The target was a tetrapyrrole biosynthesis glutamyl-tRNA reductase dimerisation domain-containing protein from the TACK group, possibly just one domain of it: MLIIQCISVQQTLLKEIEESRTWIDREKEETTYKRDLQKRIELINWVLENMKNPDIQPCPLIESKMNEIIDKINQTDSILKADKLHSELRILDWILYQVCINEK

The starting binder was a nanobody, numbered here sequentially along its chain: QVQLQESGGGLVQPGGSLRLSCAASGSTSNIDAMGWYRQDPGKGRELVALIFGSGRTLYAGSVKGRFTISRDNAKNTVYLEMSSLKPEDTAVYYCNAEVEVEPLRYVNFWGQGTQVTVSS

In silico complex, binder last:
């Protein structure tokens, strides 16, 4: 049943937020690691919020975001900005794997 | 430690096709993603295509519909099928492998590059 499937995915995503917060609390300095953990929480929350709307299909939503990011990587001259965007792609791939069956 | 070896570059006319290959060797079990980048001298590397461990593929807008990335897991080899080639696709093409060494921390390995030249 879709309700049971949604609860399982939501629980998986919420667990990852909790783990990310634990790692952030241990990171005393402002590092790229901490930045990326904060972004992970942000992106998971973004997916969870959009999943509340039954008109939104989460897999196409995440795929569209990833396509935007690859183009942004190629448009920026900033090494730091590009690194952050690469991290966002990896985070979104993980979320997509959790939310969707990834068939080519 | 991952070593990457590209092959398949060359000279081709506009509208032509090429297939690039990248064989990975060494400690390949922890490769998280592989991809192709390209670069003109004096410019930054452009991300062309990625393939993740999940099988998910992504393409730069400039090559979408013309290029296809694929992976043979048995051979630890990634391919880039390039069709409808244009002069602006001329570049050195580099294979990349990303290994996650800690949560959200990645090390990148690069090949030596293979030249693709599209010219009449």
């Amino acid at each position: 049943m879709l309700i049971i499937q949604c609860i399982s995915v939501q629980q998986t995503l919420l667990k990852e937020i909790e783990e990310s917060r634990t790692w952030i609390d241990r990171e005393k300095e402002e590092t790229t690691y901490k930045r990326d953990l904060q972004k992970r929480i942000e992106l998971i929350n973004w997916v969870l919020e959009n999943m509340k709307n039954p008109d939104i299909q989460p897999c196409p939503l995440i795929e569209s975001k990833m396509n935007e990011i690859i183009d942004k990587i190629n448009q920026t001259d900033s090494i730091l900005k590009a690194d952050k965007l690469h991290s966002e792609l990896r985070i979104l791939d993980w979320i997509l794997y959790q939310v969707c069956i990834n068939e080519k | 430690q991952v070593q990457l070896q590209e092959s398949g570059g060359g000279l081709v006319q506009p509208g032509g096709s090429l297939r690039l290959s990248c064989a990975a060797s060494g400690s390949t079990s922890n490769i998280d993603a592989m991809g192709w980048y390209r670069q003109d001298p004096g410019k930054g590397r452009e991300l062309v295509a990625l393939i993740f461990g999940s099988g998910r593929t992504l393409y730069a807008g400039s090559v979408k519909g013309r290029f296809t990335i694929s992976r043979d897991n048995a051979k630890n080899t990634v391919y880039l099928e390039m069709s409808s080639l244009k002069p602006e696709d001329t570049a050195v093409y580099y294979c990349n492998a990303e290994v996650e060494v800690e949560p959200l921390r990645y090390v990148n390995f690069w090949g030596q590059g293979t030249q693709v030249t599209v010219s009449s």

The site was largely helical. The nanobody's CDR2 lay against a mixed patch of the target, where nonpolar Met66, Leu89 and Leu96 neighbored acidic Glu63 and Asp93. CDR3 reached target Tyr33, Leu37, Arg40 and Arg90, while the framework met the helix bearing target Ile70 and Asn74. All structures and outcomes were computed, and none was measured in a laboratory.

The first candidate, Leu58Tyr, replaced a CDR2 leucine that rested on target Met66 and Leu89. It was predicted to weaken binding. Tyrosine touched Met66 and Ile70 but not Leu89, and hydrogen bonds to target Asp93 and Asp71 disappeared elsewhere. The longer, rigid ring probably fitted this patch less well.

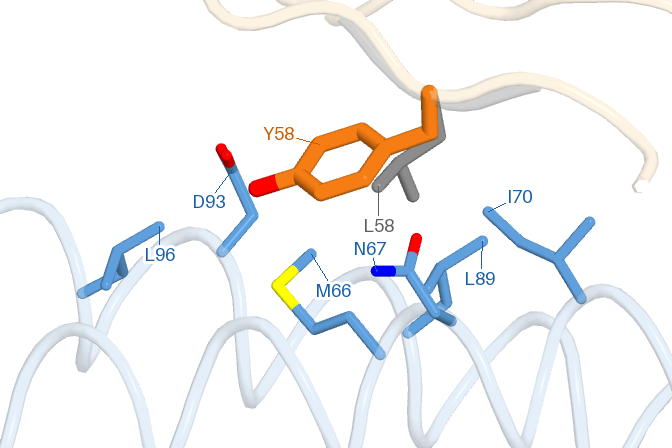
Leu58Tyr near Met66, Ile70 and Leu89, with the old side chain gray, the new one orange and target residues blue. The close-ups each come from a single predicted structure, whose polar contacts are dashed; the text follows the consensus of the predictions, so the two can differ.

Gly53Arg altered a CDR2 position with no stable contact to the target. Computed binding was essentially unchanged. Arginine found no partner either, so the glycine stayed.

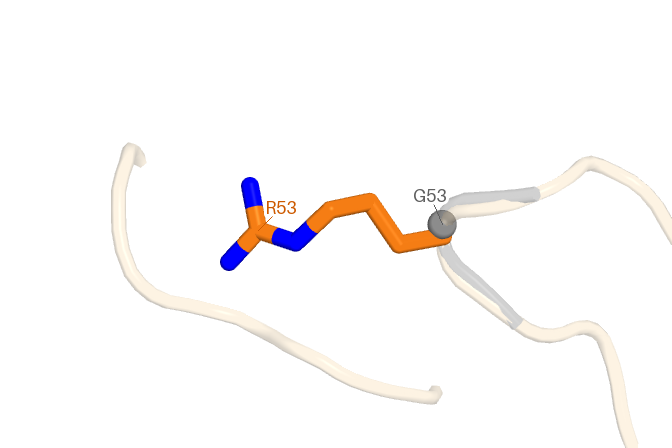
Gly53Arg, with no target residue close enough to be drawn.

Tyr59Leu removed a ring that only grazed target Ile70. By the model, the candidate was about as likely to bind as the starting nanobody. Leucine made the same glancing contact, suggesting that the ring contributed little.

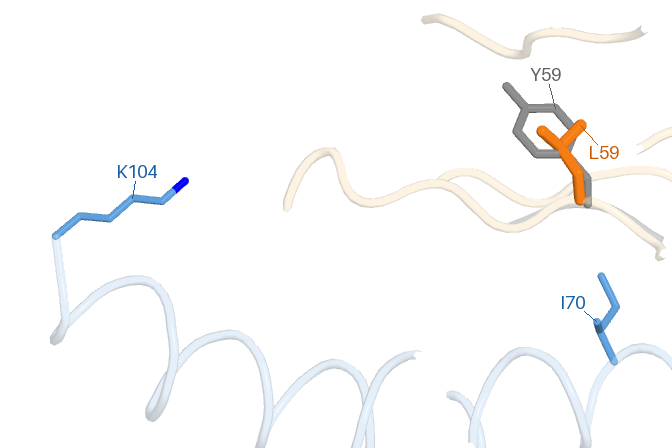
Tyr59Leu with target Ile70 and Lys104.

Ser54Asp + Arg56Lys + Leu104Phe + Tyr106Gly changed both contacting loops. Ser54 had hydrogen-bonded to target Asp93, and Arg56 had paired with target Glu63 and touched Leu96. Leu104 had lain on the target's Tyr33, Leu37 and Arg40, and Tyr106 on its Arg90. Computed binding went down sharply. No reliable pose emerged, so although an aspartate beside Asp93 might be repelled, no single mutation could be blamed.

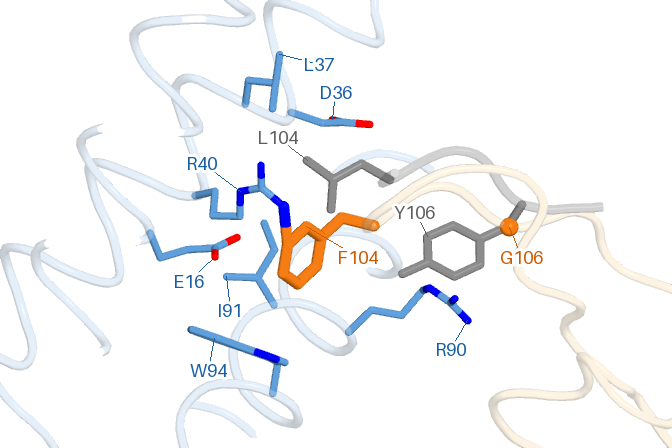
Leu104Phe and Tyr106Gly with target Leu37, Arg40, Arg90 and Trp94.

In Leu50Ser + Leu58Phe + Glu98Asn + Arg105Trp, the old residues had respectively brushed target Leu89, covered Met66 and Leu89, formed a salt bridge with Arg90, and leaned on Tyr33. The set was computed to be highly unfavorable. The model could not place this nanobody with confidence, leaving the cause unresolved.

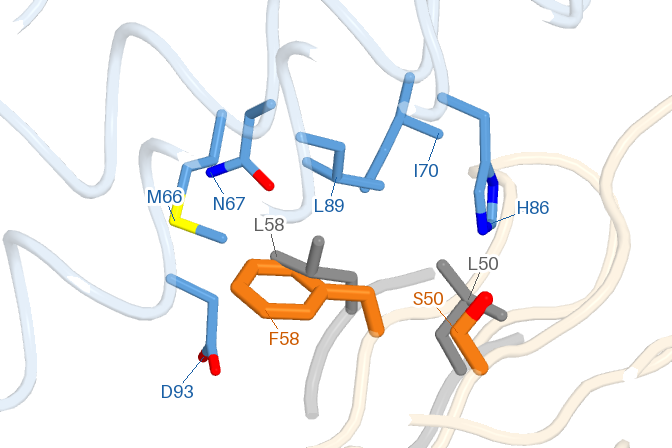
Leu58Phe and Leu50Ser with target Met66, Ile70, His86 and Leu89.

Arg56Met exchanged the CDR2 arginine that formed a salt bridge with target Glu63 and lay against Leu96. It was predicted to strengthen binding, and this candidate became the best design so far. Methionine nestled against target Glu63, Met66 and Leu96, while binder Phe52 gained contact with target Leu89. A flexible, nonpolar chain apparently suited this partly hydrophobic spot well enough to outweigh the lost charge pair.

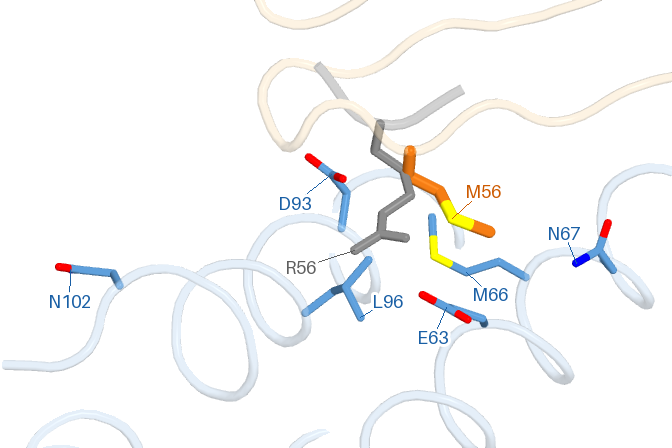
Arg56Met with target Glu63, Met66 and Leu96.

On that background, Leu58Val shortened a side chain that now touched target Met66, Asn67, Ile70 and Leu89. The candidate was much less likely to bind, by the model. Valine kept only Met66 and Ile70. Both the smaller valine and the larger tyrosine had lost Leu89, which suggested that leucine's particular shape mattered.

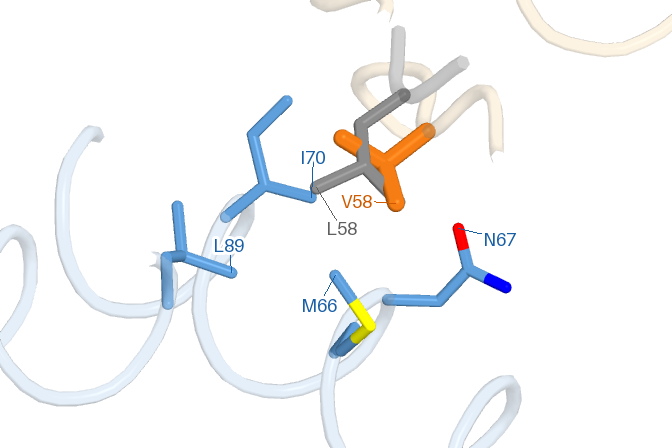
Leu58Val with target Met66, Asn67, Ile70 and Leu89.

Leu104Trp enlarged a CDR3 residue that contacted target Tyr33, Asp36, Leu37, Arg40 and Ile91. Computed binding hardly moved, and leucine was retained. Tryptophan touched only Arg40, and binder Asp32 came close to the like-charged target Asp93. The contacts did not explain why this cost so little.

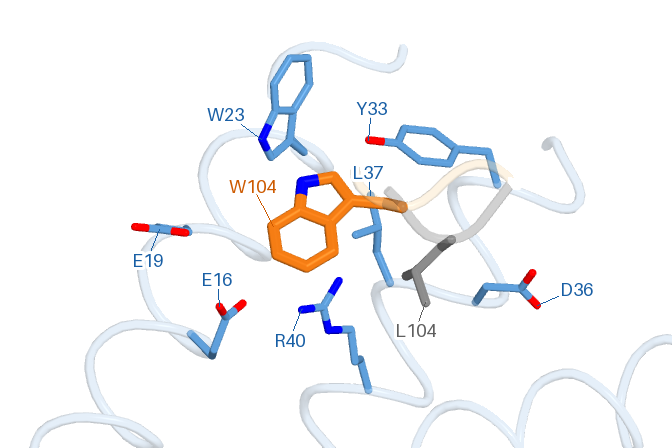
Leu104Trp with target Tyr33, Asp36, Leu37 and Arg40.

Next door, Pro103Phe replaced a proline that just reached target Tyr33. Computed binding went up, and the mutation joined Met56 in the best design so far. The ring settled among target Glu19, Trp23, Leu37 and Arg40, and its backbone hydrogen-bonded to Tyr33, though binder Leu104 gave up some contacts. Phenylalanine probably filled a space that proline had left empty, and removing the proline also freed a backbone NH.

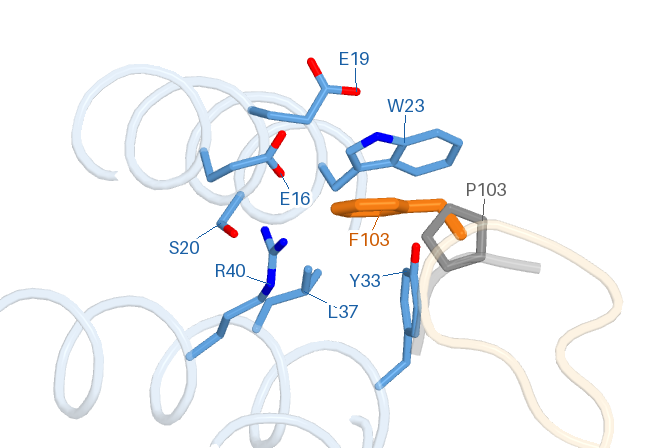
Pro103Phe with target Glu19, Trp23, Tyr33, Leu37 and Arg40.

Phe52Trp enlarged the CDR2 ring that sat on target Met66, Leu89 and Asp93. It was predicted to weaken binding greatly. The pose shifted, tryptophan merely skimmed target Arg90, and framework Leu47 lost its hold on target Ile70, Ile73 and Asn74. The indole was likely too bulky for the space phenylalanine had occupied.

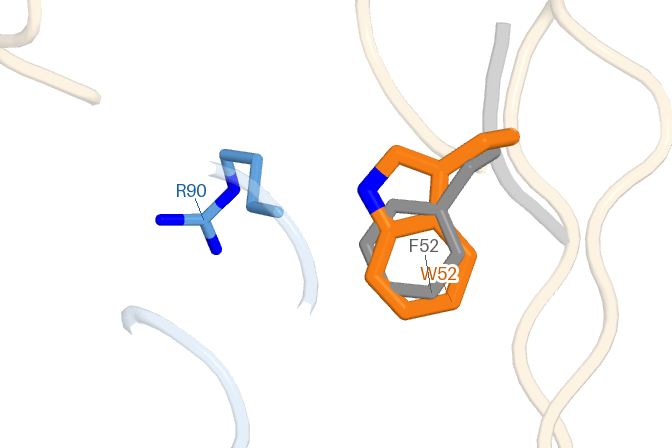
Phe52Trp with target Arg90, the old binder laid onto the new pose.

Gly53Arg + Met56Ser + Phe103His + Leu104Gly followed. Gly53 had lightly touched target Asp93, and Met56 had covered Glu63, Met66 and Leu96. Phe103 had occupied the space by target Trp23, with Leu104 against Leu37 and Arg40. The combination was computed to be strongly unfavorable. Histidine kept Trp23 and hydrogen-bonded to target Glu16, but arginine, serine and glycine made only faint contacts. Lost nonpolar packing in both loops was a plausible cause.

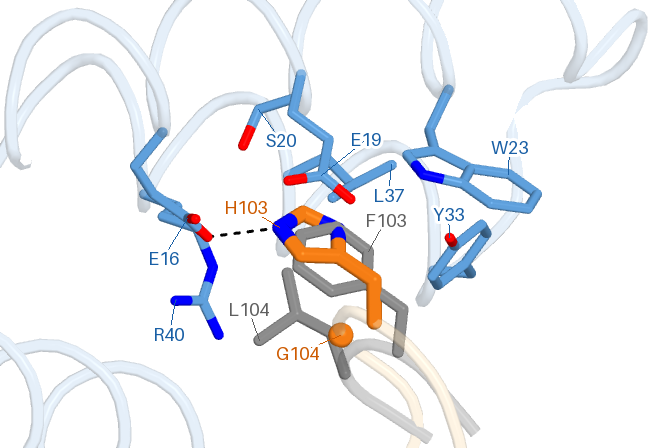
Phe103His and Leu104Gly with target Glu16, Trp23, Tyr33, Leu37 and Arg40.

Asp32Asn + Ala33Glu + Gly53Arg + Thr57Ile changed CDR1 and CDR2 residues that had no steady contacts, apart from Gly53's slight approach to target Asp93. By the model, this candidate was more likely to bind, and all four mutations were carried forward. Binder Glu33 hydrogen-bonded to target His86, while Arg53 lay on target Tyr97 and bonded to Asp93 through its backbone. Asn32 and Ile57 only brushed the target. Binder Ser54 added a backbone bond to Asp93, and Leu47 lost its contacts. The new polar bonds may have helped, but credit belonged to the set, as Gly53Arg alone had earlier been neutral.

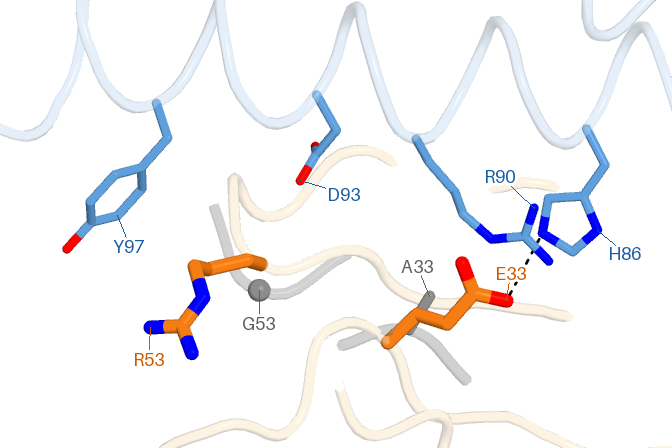
Gly53Arg and Ala33Glu with target His86, Arg90, Asp93 and Tyr97.

Phe52Leu + Ile57Lys + Leu58Ser + Arg105Phe was built on that design. Phe52 had been resting on target His86, Leu89 and Asp93, with Leu58 on Ile70 and Ile57 grazing it. Arg105 had paired with target Glu27 and touched Tyr33. Computed binding fell steeply. Leu52 kept only Asp93, Ser58 still met Ile70, and Lys57 and Phe105 had no stable partners. Backbone bonds to target Asn74 also vanished, so the damage may have had several sources.

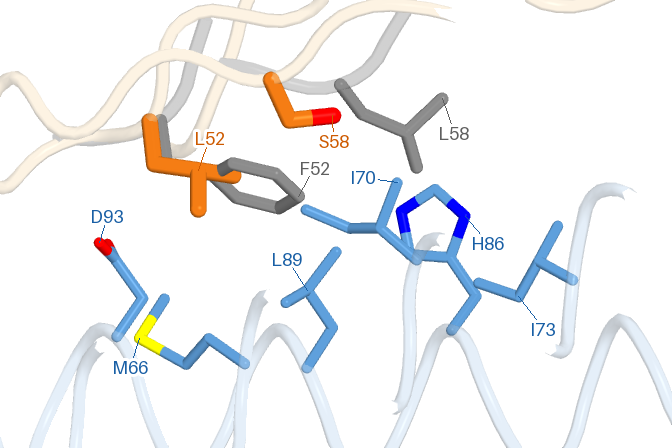
Phe52Leu and Leu58Ser with target Ile70, His86, Leu89 and Asp93.

Asn32Phe + Glu33Ile + Arg53Val + Leu104Arg replaced residues that respectively skimmed target Arg90, bonded to His86, engaged Asp93 and Tyr97, and lay on Leu37 and Arg40. The net effect was computed to be neutral, and the set was not kept. Phe32 met target Arg90, Asp93 and Trp94, Ile33 met Arg90, and Val53 preserved the backbone bond to Asp93. Arg104 formed a salt bridge with target Glu16 but sat near the like-charged Arg40. Gains and losses may have cancelled.

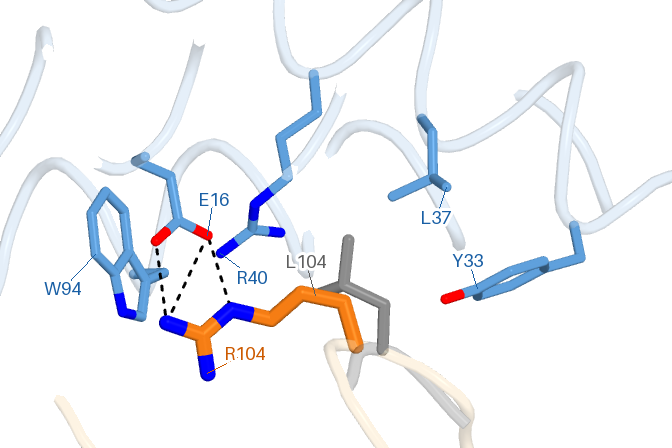
Leu104Arg with target Glu16, Leu37, Arg40 and Trp94.

In Phe52Arg + Ser54Phe + Phe103Leu + Leu104Trp, Phe52 had covered target His86, Leu89 and Asp93, and Ser54 had bonded to Asp93 and touched Leu96. Phe103 had been seated by target Trp23, and Leu104 on Leu37 and Arg40. Together they were predicted to weaken binding severely. The pose moved: Arg52 paired with target Asp93, Phe54 met Tyr97, Trp104 met Tyr33 and Arg40, and Leu103 held nothing steadily. The new salt bridge apparently could not offset the lost aromatic packing and hydrogen bonds.

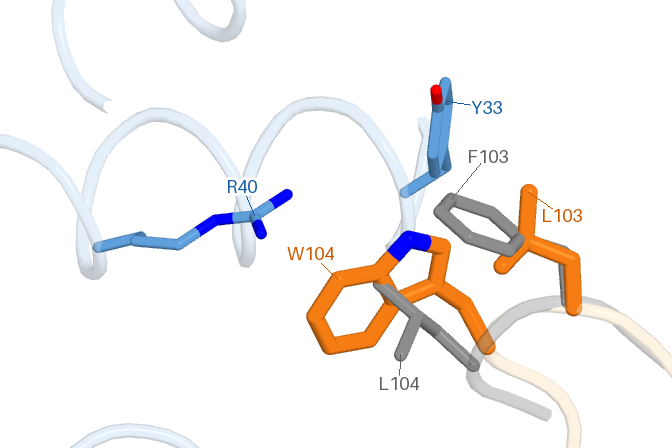
Phe103Leu and Leu104Trp with target Tyr33 and Arg40, the old binder laid onto the new pose.

Tyr59Glu changed a residue whose backbone now hydrogen-bonded to target Asn74. Computed binding stayed level, and tyrosine remained. Glutamate made the same bond, as expected for a contact that did not use the side chain.

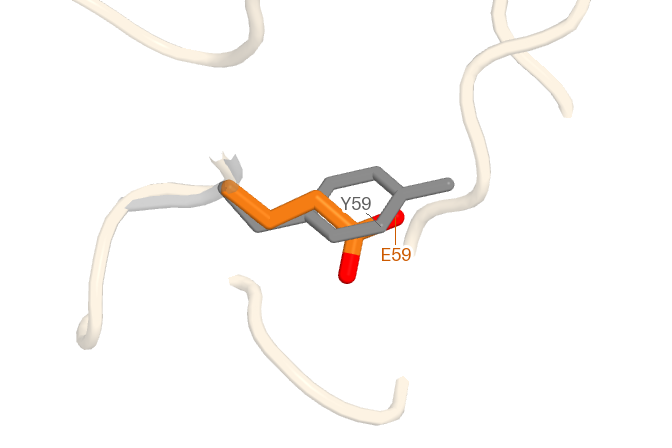
Tyr59Glu, with no target residue near enough to be drawn.

The best design overall carried Asp32Asn + Ala33Glu + Gly53Arg + Arg56Met + Thr57Ile + Pro103Phe. It had a confidently modelled interface and was predicted to be far more likely to bind than the starting nanobody: QVQLQESGGGLVQPGGSLRLSCAASGSTSNINEMGWYRQDPGKGRELVALIFRSGMILYAGSVKGRFTISRDNAKNTVYLEMSSLKPEDTAVYYCNAEVEVEFLRYVNFWGQGTQVTVSS

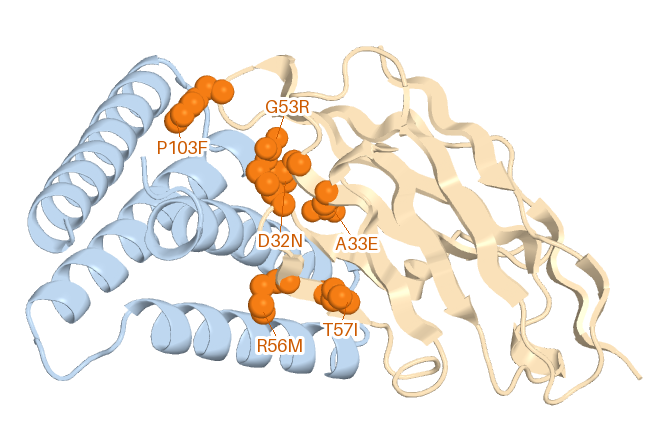
The final complex, with the target pale blue, the binder pale orange and the side chains that differ from the start as orange spheres.

For this target, the predictions favored well-fitted nonpolar side chains in two regions. In CDR2, these were Phe52 on target His86, Leu89 and Asp93, Met56 on Glu63, Met66 and Leu96, and Leu58 by Ile70. In CDR3, it was Phe103 among target Glu19, Trp23 and Leu37. The favored design also had polar links from binder Ser54 and the backbone of residue 53 to target Asp93, Glu33 to target His86, Glu98 to target Arg90, and Arg105 to target Glu27, though none was shown to be essential on its own. Binder positions 59 and 104 tolerated quite different side chains. The predictions argued against enlarging Phe52, giving position 58 a larger or smaller residue, and replacing several well-seated residues at once.